The target is Transposase IS200 like protein, from Lacipirellulaceae.

Target sequence: MTPPRQHLEPTRTTWHITFGTYGTRLHGAAAPTVDRNHNQLGSPLLDPCDWRWEADRKRMNFEPRYLTSEQRVLIEASLPDICERGGWSYRTAAAQQDHVHLLVDVETAVHGEKVRRLVKRWLTQSLNPRWPLPKGAVWWAEQGSNIAVKEEAYLNRAYRYVLRQRATAAPDEA

Starting sequence of the binder, the first parent sequence: NDEEILDRLFDLFMDMMFYAMKSDDEYFYEQLFKFLSLFFKEFFSSDASEESRREFLSYFDMFYENVEEKLREREQ

This is the structural model for those sequences.
């Protein structure tokens, strides 16, 4: 079974947007300097220790948030309408327990960071009536990723990847 | 076959990119990218087609640009 082949639209930008749930973000080592030699192996991969985990916990005001299966399904069902609300063309989306993927086409003037911020806001509006949060709590991490998709090979692999991540087992209906 | 292998490698890239995105630590981002770069270079060293290597190198470029942008935005 092969998903439909995806094609880039010449007059629009396709964004691959990813963001995590609140509290699932990790803070790493105290080494602040950016090393331009990204392709060398031979340094320790990470400088992990429990004290860094402990520092991250001290900065959290609320427990990490993981999405239930029902919440994942609602998110996936809401995203087409959210994209329509923004004037964007939905391709596909998936909600995992600790993050969300969205592939969407927008006008060239619209940057993916704006789309990510609005998606988070509008998903919160969809989730809150059924699952109200304690005062001051939030659903989403502050950061995320927005990759402008420039090649059809990436687009098609990302499309298949996102489809495999969906909570909804019957992909044609979502 | 090559397409199934490339899809599984892409899944690995996305999983690792997501883990990198979850970190605010520039050092973590760089160590993760170093590891992934060397792992995939070694994986593709002898049996991978030239076309497959070019495809994955282009993905590293896109991911690297995204990581660099994030690191610059973290001036605070």
């Amino acid at each position: 079974m092969t998903p439909p082949r995806q094609h880039l639209e010449p007059t629009r930008t396709t964004w691959h947007i990813t963001f995590g749930t609140y509290g699932t973000r990790l803070h790493g080592a105290a080494a602040p300097t950016v090393d331009r030699n990204h392709n060398q192996l031979g340094s320790p991969l990470l400088d992990p220790c429990d004290w860094r985990w402990e520092a991250d916990r001290k900065r959290m005001n609320f427990e990490p948030r993981y999405l239930t299966s029902e919440q994942r399904v609602l998110i996936e069902a809401s995203l087409p309408d959210i994209c329509e609300r923004g004037g964007w063309s939905y391709r596909t989306a998936a909600a995992q327990q600790d993050h969300v993927h969205l592939l969407v086409d927008v006008e060239t003037a619209v940057h993916g960071e704006k789309v990510r911020r609005l998606v988070k806001r509008w998903l919160t509006q969809s989730l809150n009536p059924r699952w109200p949060l304690p005062k001051g709590a939030v659903w989403w991490a502050e950061q995320g990723s927005n990759i402008a998709v420039k090649e059809e090979a990436y687009l098609n692999r990302a499309y298949r990847y996102v489809l495999r991540q969906r909570a909804t087992a019957a992909p044609d209906e979502a | 076959n090559d397409e199934e292998i490339l899809d599984r490698l892409f899944d690995l890239f996305m999983d690792m990119m997501f883990y990198a995105m979850k970190s605010d630590d520039e050092y973590f981002y760089e160590q993760l990218f170093k590891f992934l770069s060397l792992f995939f270079k070694e994986f593709f060293s002898s049996d991978a087609s030239e076309e497959s290597r070019r495809e994955f190198l282009s993905y590293f470029d896109m991911f690297y640009e995204n990581v660099e942008e994030k690191l610059r935005e973290r001036e605070q």

Nothing here was measured in a laboratory: the structures and the binding outcomes alike are computed predictions.

Evaluate the effect on predicted affinity of two mutations made together in the binder: aspartate 11 to alanine, in helix 1, and lysine 34 to glutamate, in helix 2. Asp11 lies against the target's Tyr161 and forms a salt bridge with its Arg164, while Lys34 makes only light contact with the target's His38 and Ser43.

No discernible effect on affinity is predicted, so the parent sequence stays as it is. Ala11 gives up the salt bridge but still rests against Tyr161, and Glu34 sits loosely near the target's Val34 and Arg36. The pose also shifts. The retained contact with Tyr161 may be why losing the charge costs so little.

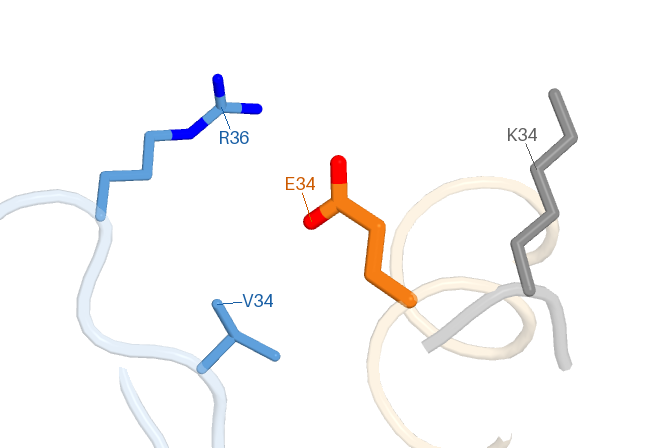
Lysine 34 to glutamate in the binder, with the old side chain in gray, the new one in orange, and the target's Val34 and Arg36 in blue. The close-ups each come from a single predicted structure, whose polar contacts are dashed; some don't hold up in repeat predictions, and the text doesn't count them.

Does changing tyrosine 27 to histidine, in helix 2, along with glutamate 55 to tryptophan, in helix 3, reduce predicted binding to the target? In the parent sequence, Tyr27 lies against the target's Ala31. Glu55 touches the target's Ala153 and forms a salt bridge with its Arg157.

Yes, binding is predicted to fall, and the parent sequence is kept. The model gives no reliable placement for the new side chains, so their contacts cannot be read. One likely factor is charge: tryptophan cannot replace glutamate's salt bridge with Arg157. The histidine may contribute too, since the two were tried together.

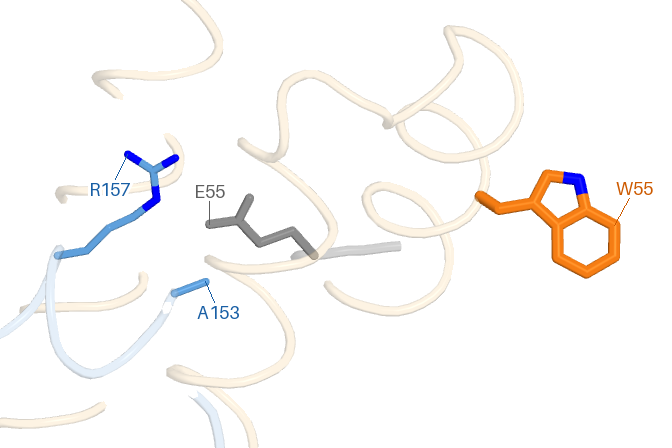
Glutamate 55 to tryptophan in the binder, shown with the target's Ala153 and Arg157.

Which direction does the predicted affinity for the target move with aspartate 7 to tyrosine in helix 1, tyrosine 27 to tryptophan in helix 2, and glutamate 68 to aspartate in helix 3? Asp7 forms salt bridges with the target's Arg157 and Arg160, Tyr27 lies against its Ala31, and Glu68 has no lasting contact with it.

Downward, by prediction, and the parent sequence is unchanged. The new arrangement is too uncertain to describe. Tyrosine is uncharged, so losing the negative charge opposite two arginines is a plausible cause, though the trial does not separate the three mutations.

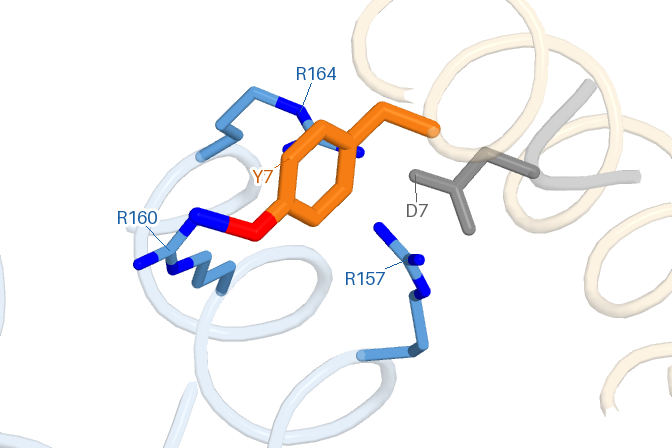
Aspartate 7 to tyrosine in the binder, shown with the target's Arg157, Arg160 and Arg164.

Estimate whether phenylalanine 10 to tryptophan, in helix 1, combined with phenylalanine 35 to leucine, in helix 2, is predicted to improve, impair, or maintain binding. Phe10 nestles among the target's Tyr154, Arg157, Ala158 and Tyr161. Phe35 has no steady contact with the target.

The pair is predicted to impair binding, and the parent sequence remains. No trustworthy pose shows where Trp10 goes. Tryptophan is aromatic like phenylalanine but bulkier, so it may fit poorly among those four residues. The change at position 35 could also share the blame.

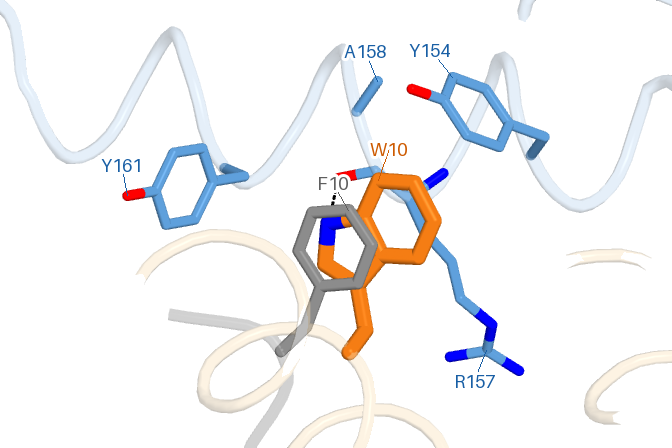
Phenylalanine 10 to tryptophan in the binder, shown with the target's Tyr154, Arg157, Ala158 and Tyr161.

Are aspartate 2 to glutamate and phenylalanine 18 to glycine, both in helix 1, tolerated without loss of predicted affinity? Asp2 has no steady contact with the target, whereas Phe18 lies against the target's Asp98 and His99.

Yes, they are predicted to be tolerated with affinity unchanged, and the parent sequence stands. Gly18 has no side chain and loses contact with the target. Glu2, like Asp2, makes none. The pose shifts, and the binder's Tyr19 now meets the target's Ala31, which may offset some of the loss.

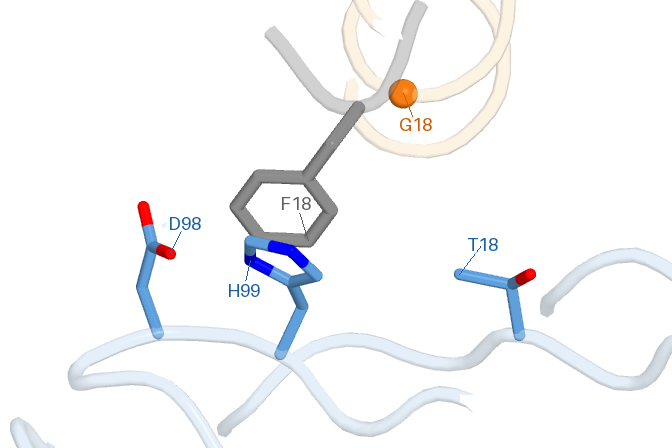
Phenylalanine 18 to glycine in the binder, shown with the target's Thr18, Asp98 and His99.

Evaluate the effect of leucine 6 to phenylalanine and aspartate 7 to asparagine, neighbors in helix 1, on the predicted affinity of the binder for the target. Leu6 lies against the target's Arg157, and Asp7 forms salt bridges with Arg157 and Arg160.

Affinity is predicted to decrease, leaving the parent sequence in place. The resulting contacts cannot be assigned with confidence. Asparagine is close to aspartate in size but carries no charge, so it cannot form those salt bridges. That suggests charge matters here, although the larger side chain at position 6 could also contribute.

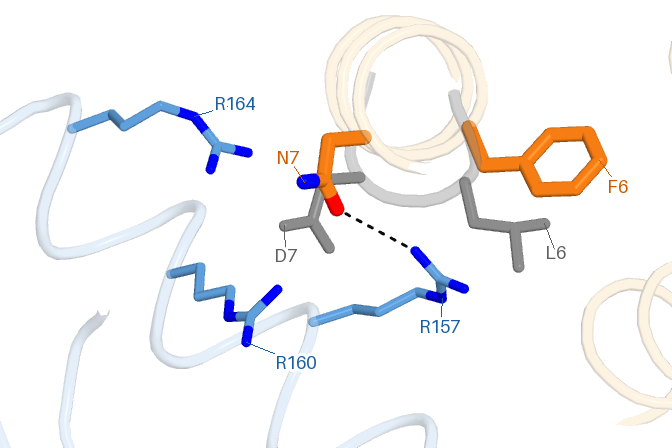
Leucine 6 to phenylalanine and aspartate 7 to asparagine in the binder, shown with the target's Arg157, Arg160 and Arg164.

Does a set of three mutations reduce predicted binding to the target: aspartate 7 to tryptophan and phenylalanine 18 to tyrosine in helix 1, with asparagine 66 to tyrosine in helix 3? Asp7 pairs with the target's Arg157 and Arg160, Phe18 touches its Asp98 and His99, and Asn66 hydrogen-bonds to its Ser145 while resting against Ile147.

Yes, a large reduction is predicted, and the parent sequence is retained. The model does not settle on a dependable interface. Losing the negative charge at position 7 is again a plausible contributor, but the trial cannot say how much each mutation matters.

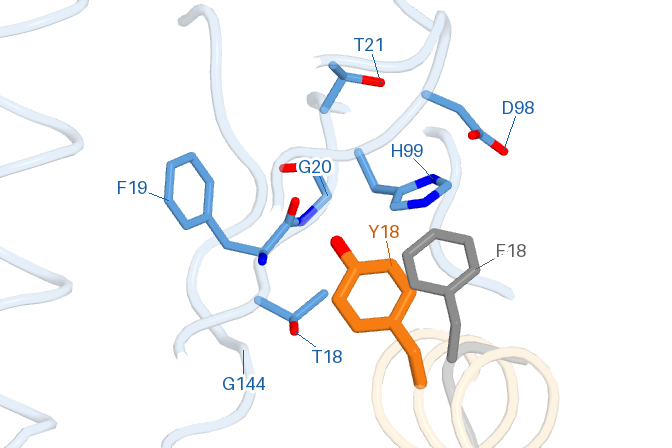
Phenylalanine 18 to tyrosine in the binder, shown with the target's Thr18, Phe19, Gly20, Thr21, Asp98, His99 and Gly144.

Which direction does predicted affinity move with aspartate 25 to glutamate and phenylalanine 35 to tyrosine, both in helix 2? Neither original residue has a steady contact with the target.

Nowhere; it is predicted to stay put, as does the parent sequence. The new residues make no steady target contact either. The pose shifts elsewhere: the binder's Glu3 gains a salt bridge with the target's Arg160, while Met21 leaves Thr18 and Lys22 loses its salt bridge with Asp98. These gains and losses may roughly cancel.

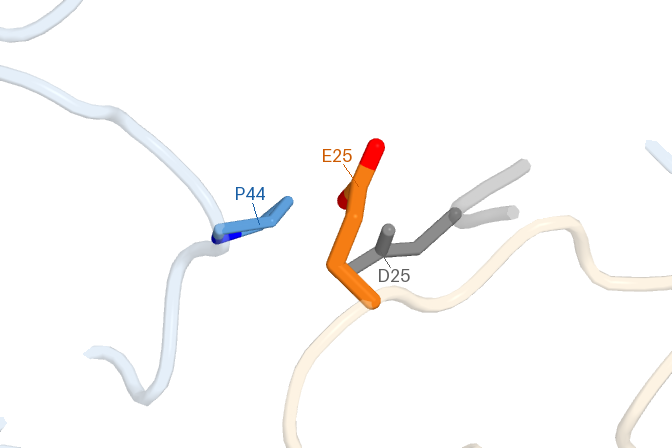
Aspartate 25 to glutamate in the binder, shown with the target's Pro44.

Estimate whether phenylalanine 10 to lysine and aspartate 15 to leucine, both in helix 1, are predicted to improve, impair, or maintain binding. Phe10 sits among the target's Tyr154, Arg157, Ala158 and Tyr161, and Asp15 hydrogen-bonds to Tyr161.

They are predicted to impair it severely, so the parent sequence does not change. No clear binding pose emerges. Lysine swaps an aromatic ring for a positive charge close to the target's Arg157, which should be unfavorable. Leucine's side chain cannot make Asp15's hydrogen bond, so both mutations may contribute.

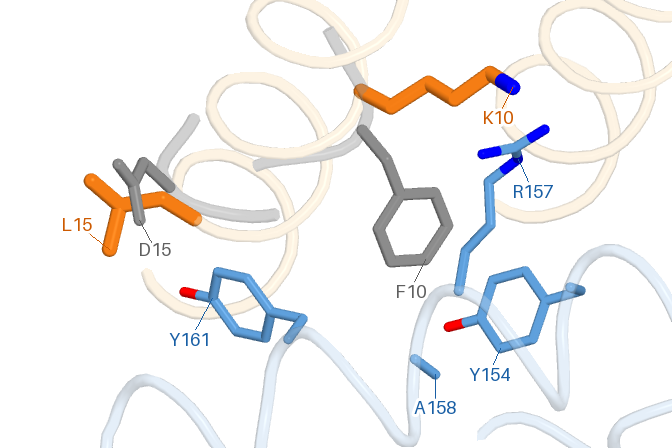
Phenylalanine 10 to lysine and aspartate 15 to leucine in the binder, shown with the target's Tyr154, Arg157, Ala158 and Tyr161.

Are leucine 9 to phenylalanine and methionine 17 to asparagine, both in helix 1, tolerated without loss of predicted affinity? Neither Leu9 nor Met17 has a steady contact with the target.

Yes, and affinity is even predicted to improve. Both mutations are carried forward in a new parent sequence. Phe9 still makes no steady target contact, and Asn17 only grazes the target's Ser145. With a shift in pose, the binder's Arg54 gains a salt bridge with the target's Glu151, while Tyr59 loses contact with Arg157 and Asn66 with Ile147. These mixed changes do not clearly explain the predicted gain.

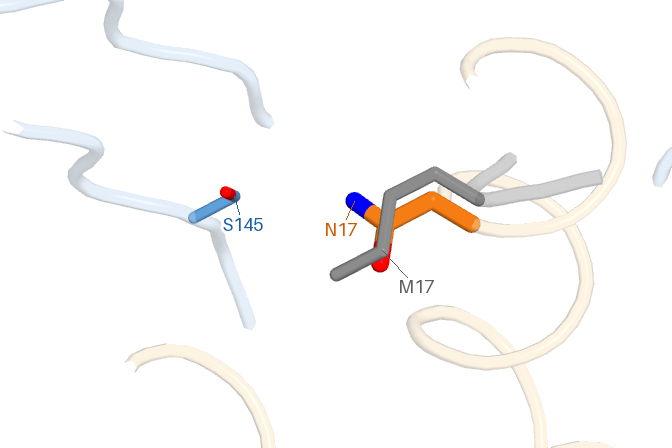
Methionine 17 to asparagine in the binder, shown with the target's Ser145.

Evaluate the effect on predicted affinity of leucine 6 to glutamate and methionine 14 to leucine, both in helix 1. In the current parent sequence, Leu6 lies against the target's Arg157 and Met14 against its Tyr161.

Affinity is predicted to decrease greatly, and the parent sequence is left alone. The new contacts cannot be resolved. A glutamate near Arg157 might look attractive on charge alone, and leucine is hydrophobic like methionine, so the known contacts do not explain the size of this loss.

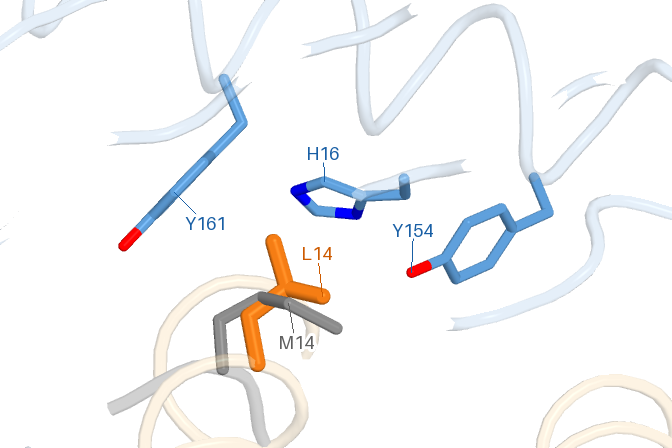
Methionine 14 to leucine in the binder, shown with the target's His16, Tyr154 and Tyr161.

Does the combination of phenylalanine 18 to tyrosine in helix 1, serine 23 to glycine in the following loop, and lysine 34 to glutamate in helix 2 reduce predicted binding to the target? Phe18 lies against the target's Asp98 and His99, Ser23 lightly touches its Arg25, and Lys34 has no steady contact with it.

No, binding is predicted to increase, and all three mutations enter the parent sequence. Tyr18 keeps its predecessor's contacts and adds a hydrogen bond to Asp98, a likely benefit of its hydroxyl group. Gly23 still touches Arg25 lightly, and Glu34 has no steady contact. Elsewhere, the binder's Phe13 gains the target's Ile147 and Tyr154, so Tyr18 cannot claim sole credit.

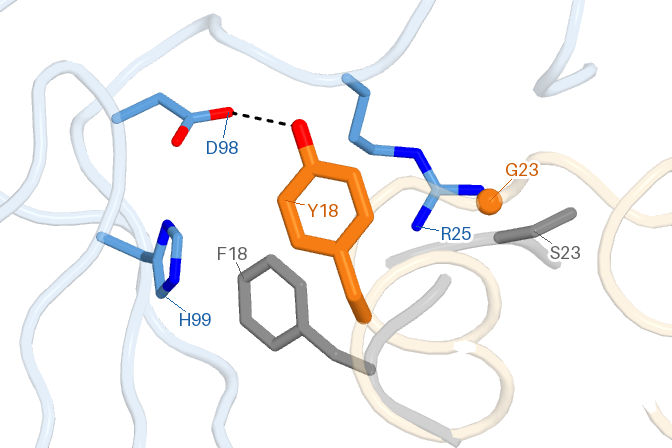
Phenylalanine 18 to tyrosine and serine 23 to glycine in the binder, shown with the target's Arg25, Asp98 and His99.

Which direction does predicted affinity move with tyrosine 18 to glycine, methionine 21 to phenylalanine, and lysine 22 to arginine, all in helix 1? Tyr18 touches the target's Asp98 and His99 and hydrogen-bonds to Asp98. Met21 lies against Thr18, Phe19 and His99. Lys22 hydrogen-bonds to Thr24 and forms a salt bridge with Asp98.

Sharply downward, by prediction, so the parent sequence is kept. Gly18 only brushes the target's Leu26. Phe21 lies against Gly144 and Ser145, and Arg22 hydrogen-bonds to Thr24 and to the backbone of Asp98 but shows no salt bridge there. Losing tyrosine's ring and hydroxyl probably hurts, but the three effects are not separated.

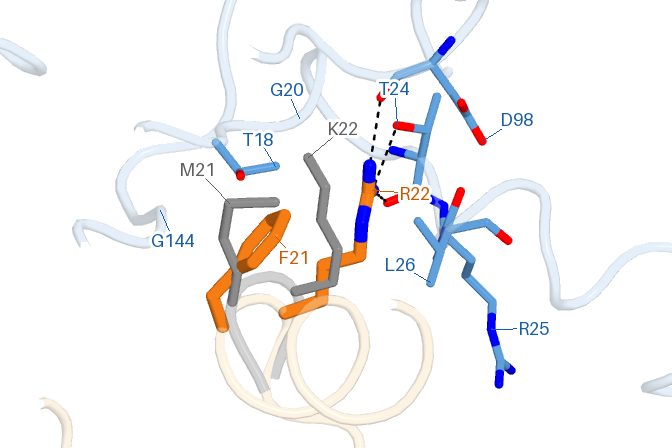
Methionine 21 to phenylalanine and lysine 22 to arginine in the binder, shown with the target's Thr18, Gly20, Thr24, Arg25, Leu26, Asp98 and Gly144.

Estimate whether methionine 21 to phenylalanine, in helix 1, paired with asparagine 66 to lysine, in helix 3, is predicted to improve, impair, or maintain binding. Met21 lies against the target's Thr18, Phe19 and His99. Asn66 has only light contact with Ser145, Asn146 and Ile147.

The pair is predicted to improve binding, and both mutations join the parent sequence. Phe21 now meets the target's Thr18, Gly20, His99, Gln143 and Gly144, and its backbone hydrogen-bonds to Arg25. Lys66 hydrogen-bonds to Ser145. The broader contact of an aromatic ring at position 21 is a plausible reason, with Lys66 perhaps helping. The binder's Arg54 loses its salt bridge with Glu151, evidently without erasing the predicted gain.

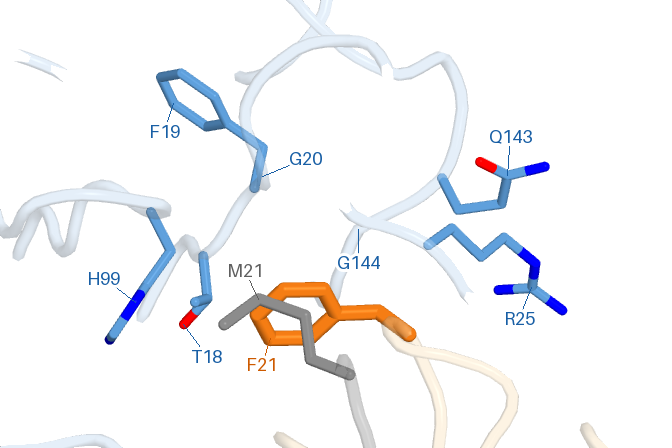
Methionine 21 to phenylalanine in the binder, shown with the target's Thr18, Phe19, Gly20, Arg25, His99, Gln143 and Gly144.

Is lysine 22 to glutamine, in helix 1, tolerated without loss of predicted affinity when phenylalanine 35 also becomes isoleucine, in helix 2? Lys22 hydrogen-bonds to the target's Thr24 and to the backbone of Asp98, and forms a salt bridge with Asp98. Phe35 has no steady target contact.

No, a large loss of affinity is predicted, and the parent sequence holds. Gln22 is left resting against the target's Arg25, and Ile35 still makes no steady contact. Glutamine is uncharged, so it cannot form the salt bridge with Asp98, a likely part of the loss. The binder's Phe21 also leaves Thr18, Gly20 and Gly144.

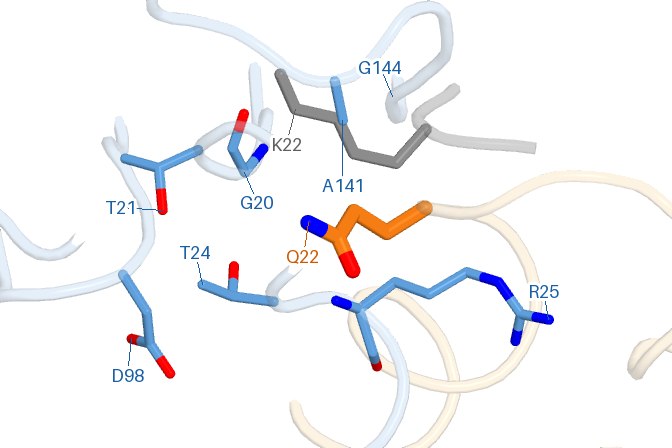
Lysine 22 to glutamine in the binder, shown with the target's Gly20, Thr21, Thr24, Arg25, Asp98, Ala141 and Gly144.

The overall best is therefore the parent sequence that includes phenylalanine 21 and lysine 66. It also carries Phe9, Asn17, Tyr18, Gly23 and Glu34, and is predicted to bind far more strongly than the starting design.

Final binder sequence: NDEEILDRFFDLFMDMNYYAFKGDDEYFYEQLFEFLSLFFKEFFSSDASEESRREFLSYFDMFYEKVEEKLREREQ

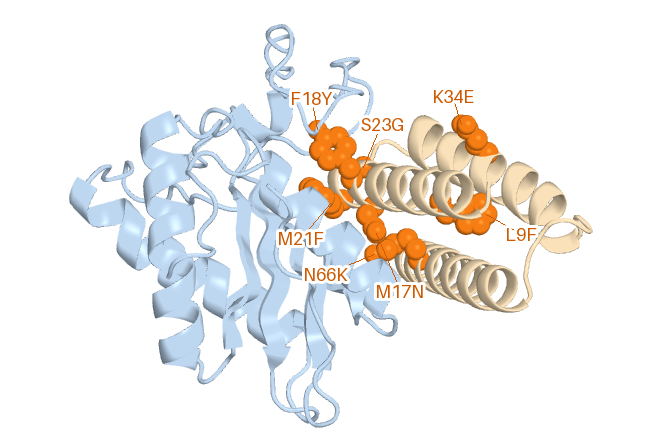
The whole final complex, with the target in pale blue, the binder in pale orange, and the side chains that differ from the start as orange spheres.

What does this target want from a binder? The predictions favor a first helix that carries most of the interface. Near its start, they favor acids facing the target's arginines: Glu3 and Asp7 both pair with Arg157, helped by Glu55 from helix 3. Every trial replacing Asp7 with an uncharged residue is predicted to fare worse, though always alongside other mutations.

Position 10 favors phenylalanine among Tyr154, Arg157, Ala158 and Tyr161; trials with tryptophan or lysine there both lose predicted affinity. Phe13 and Met14 add hydrophobic contacts nearby. Further along, position 18 suits tyrosine, which can both touch His99 and hydrogen-bond to Asp98. The evidence is mixed, since glycine there was neutral in the starting design and tyrosine also appeared in a losing combination. Position 21 suits phenylalanine when Tyr18 and Lys22 are kept. Position 22 favors lysine, whose charge meets Asp98; trials with arginine or glutamine are both predicted to lose heavily. In helix 3, Lys66 can reach Ser145.

The predictions advise against removing negative charge opposite Arg157, placing a positive charge at position 10, or giving up Lys22. Because every trial combines mutations, these remain leanings, not isolated effects.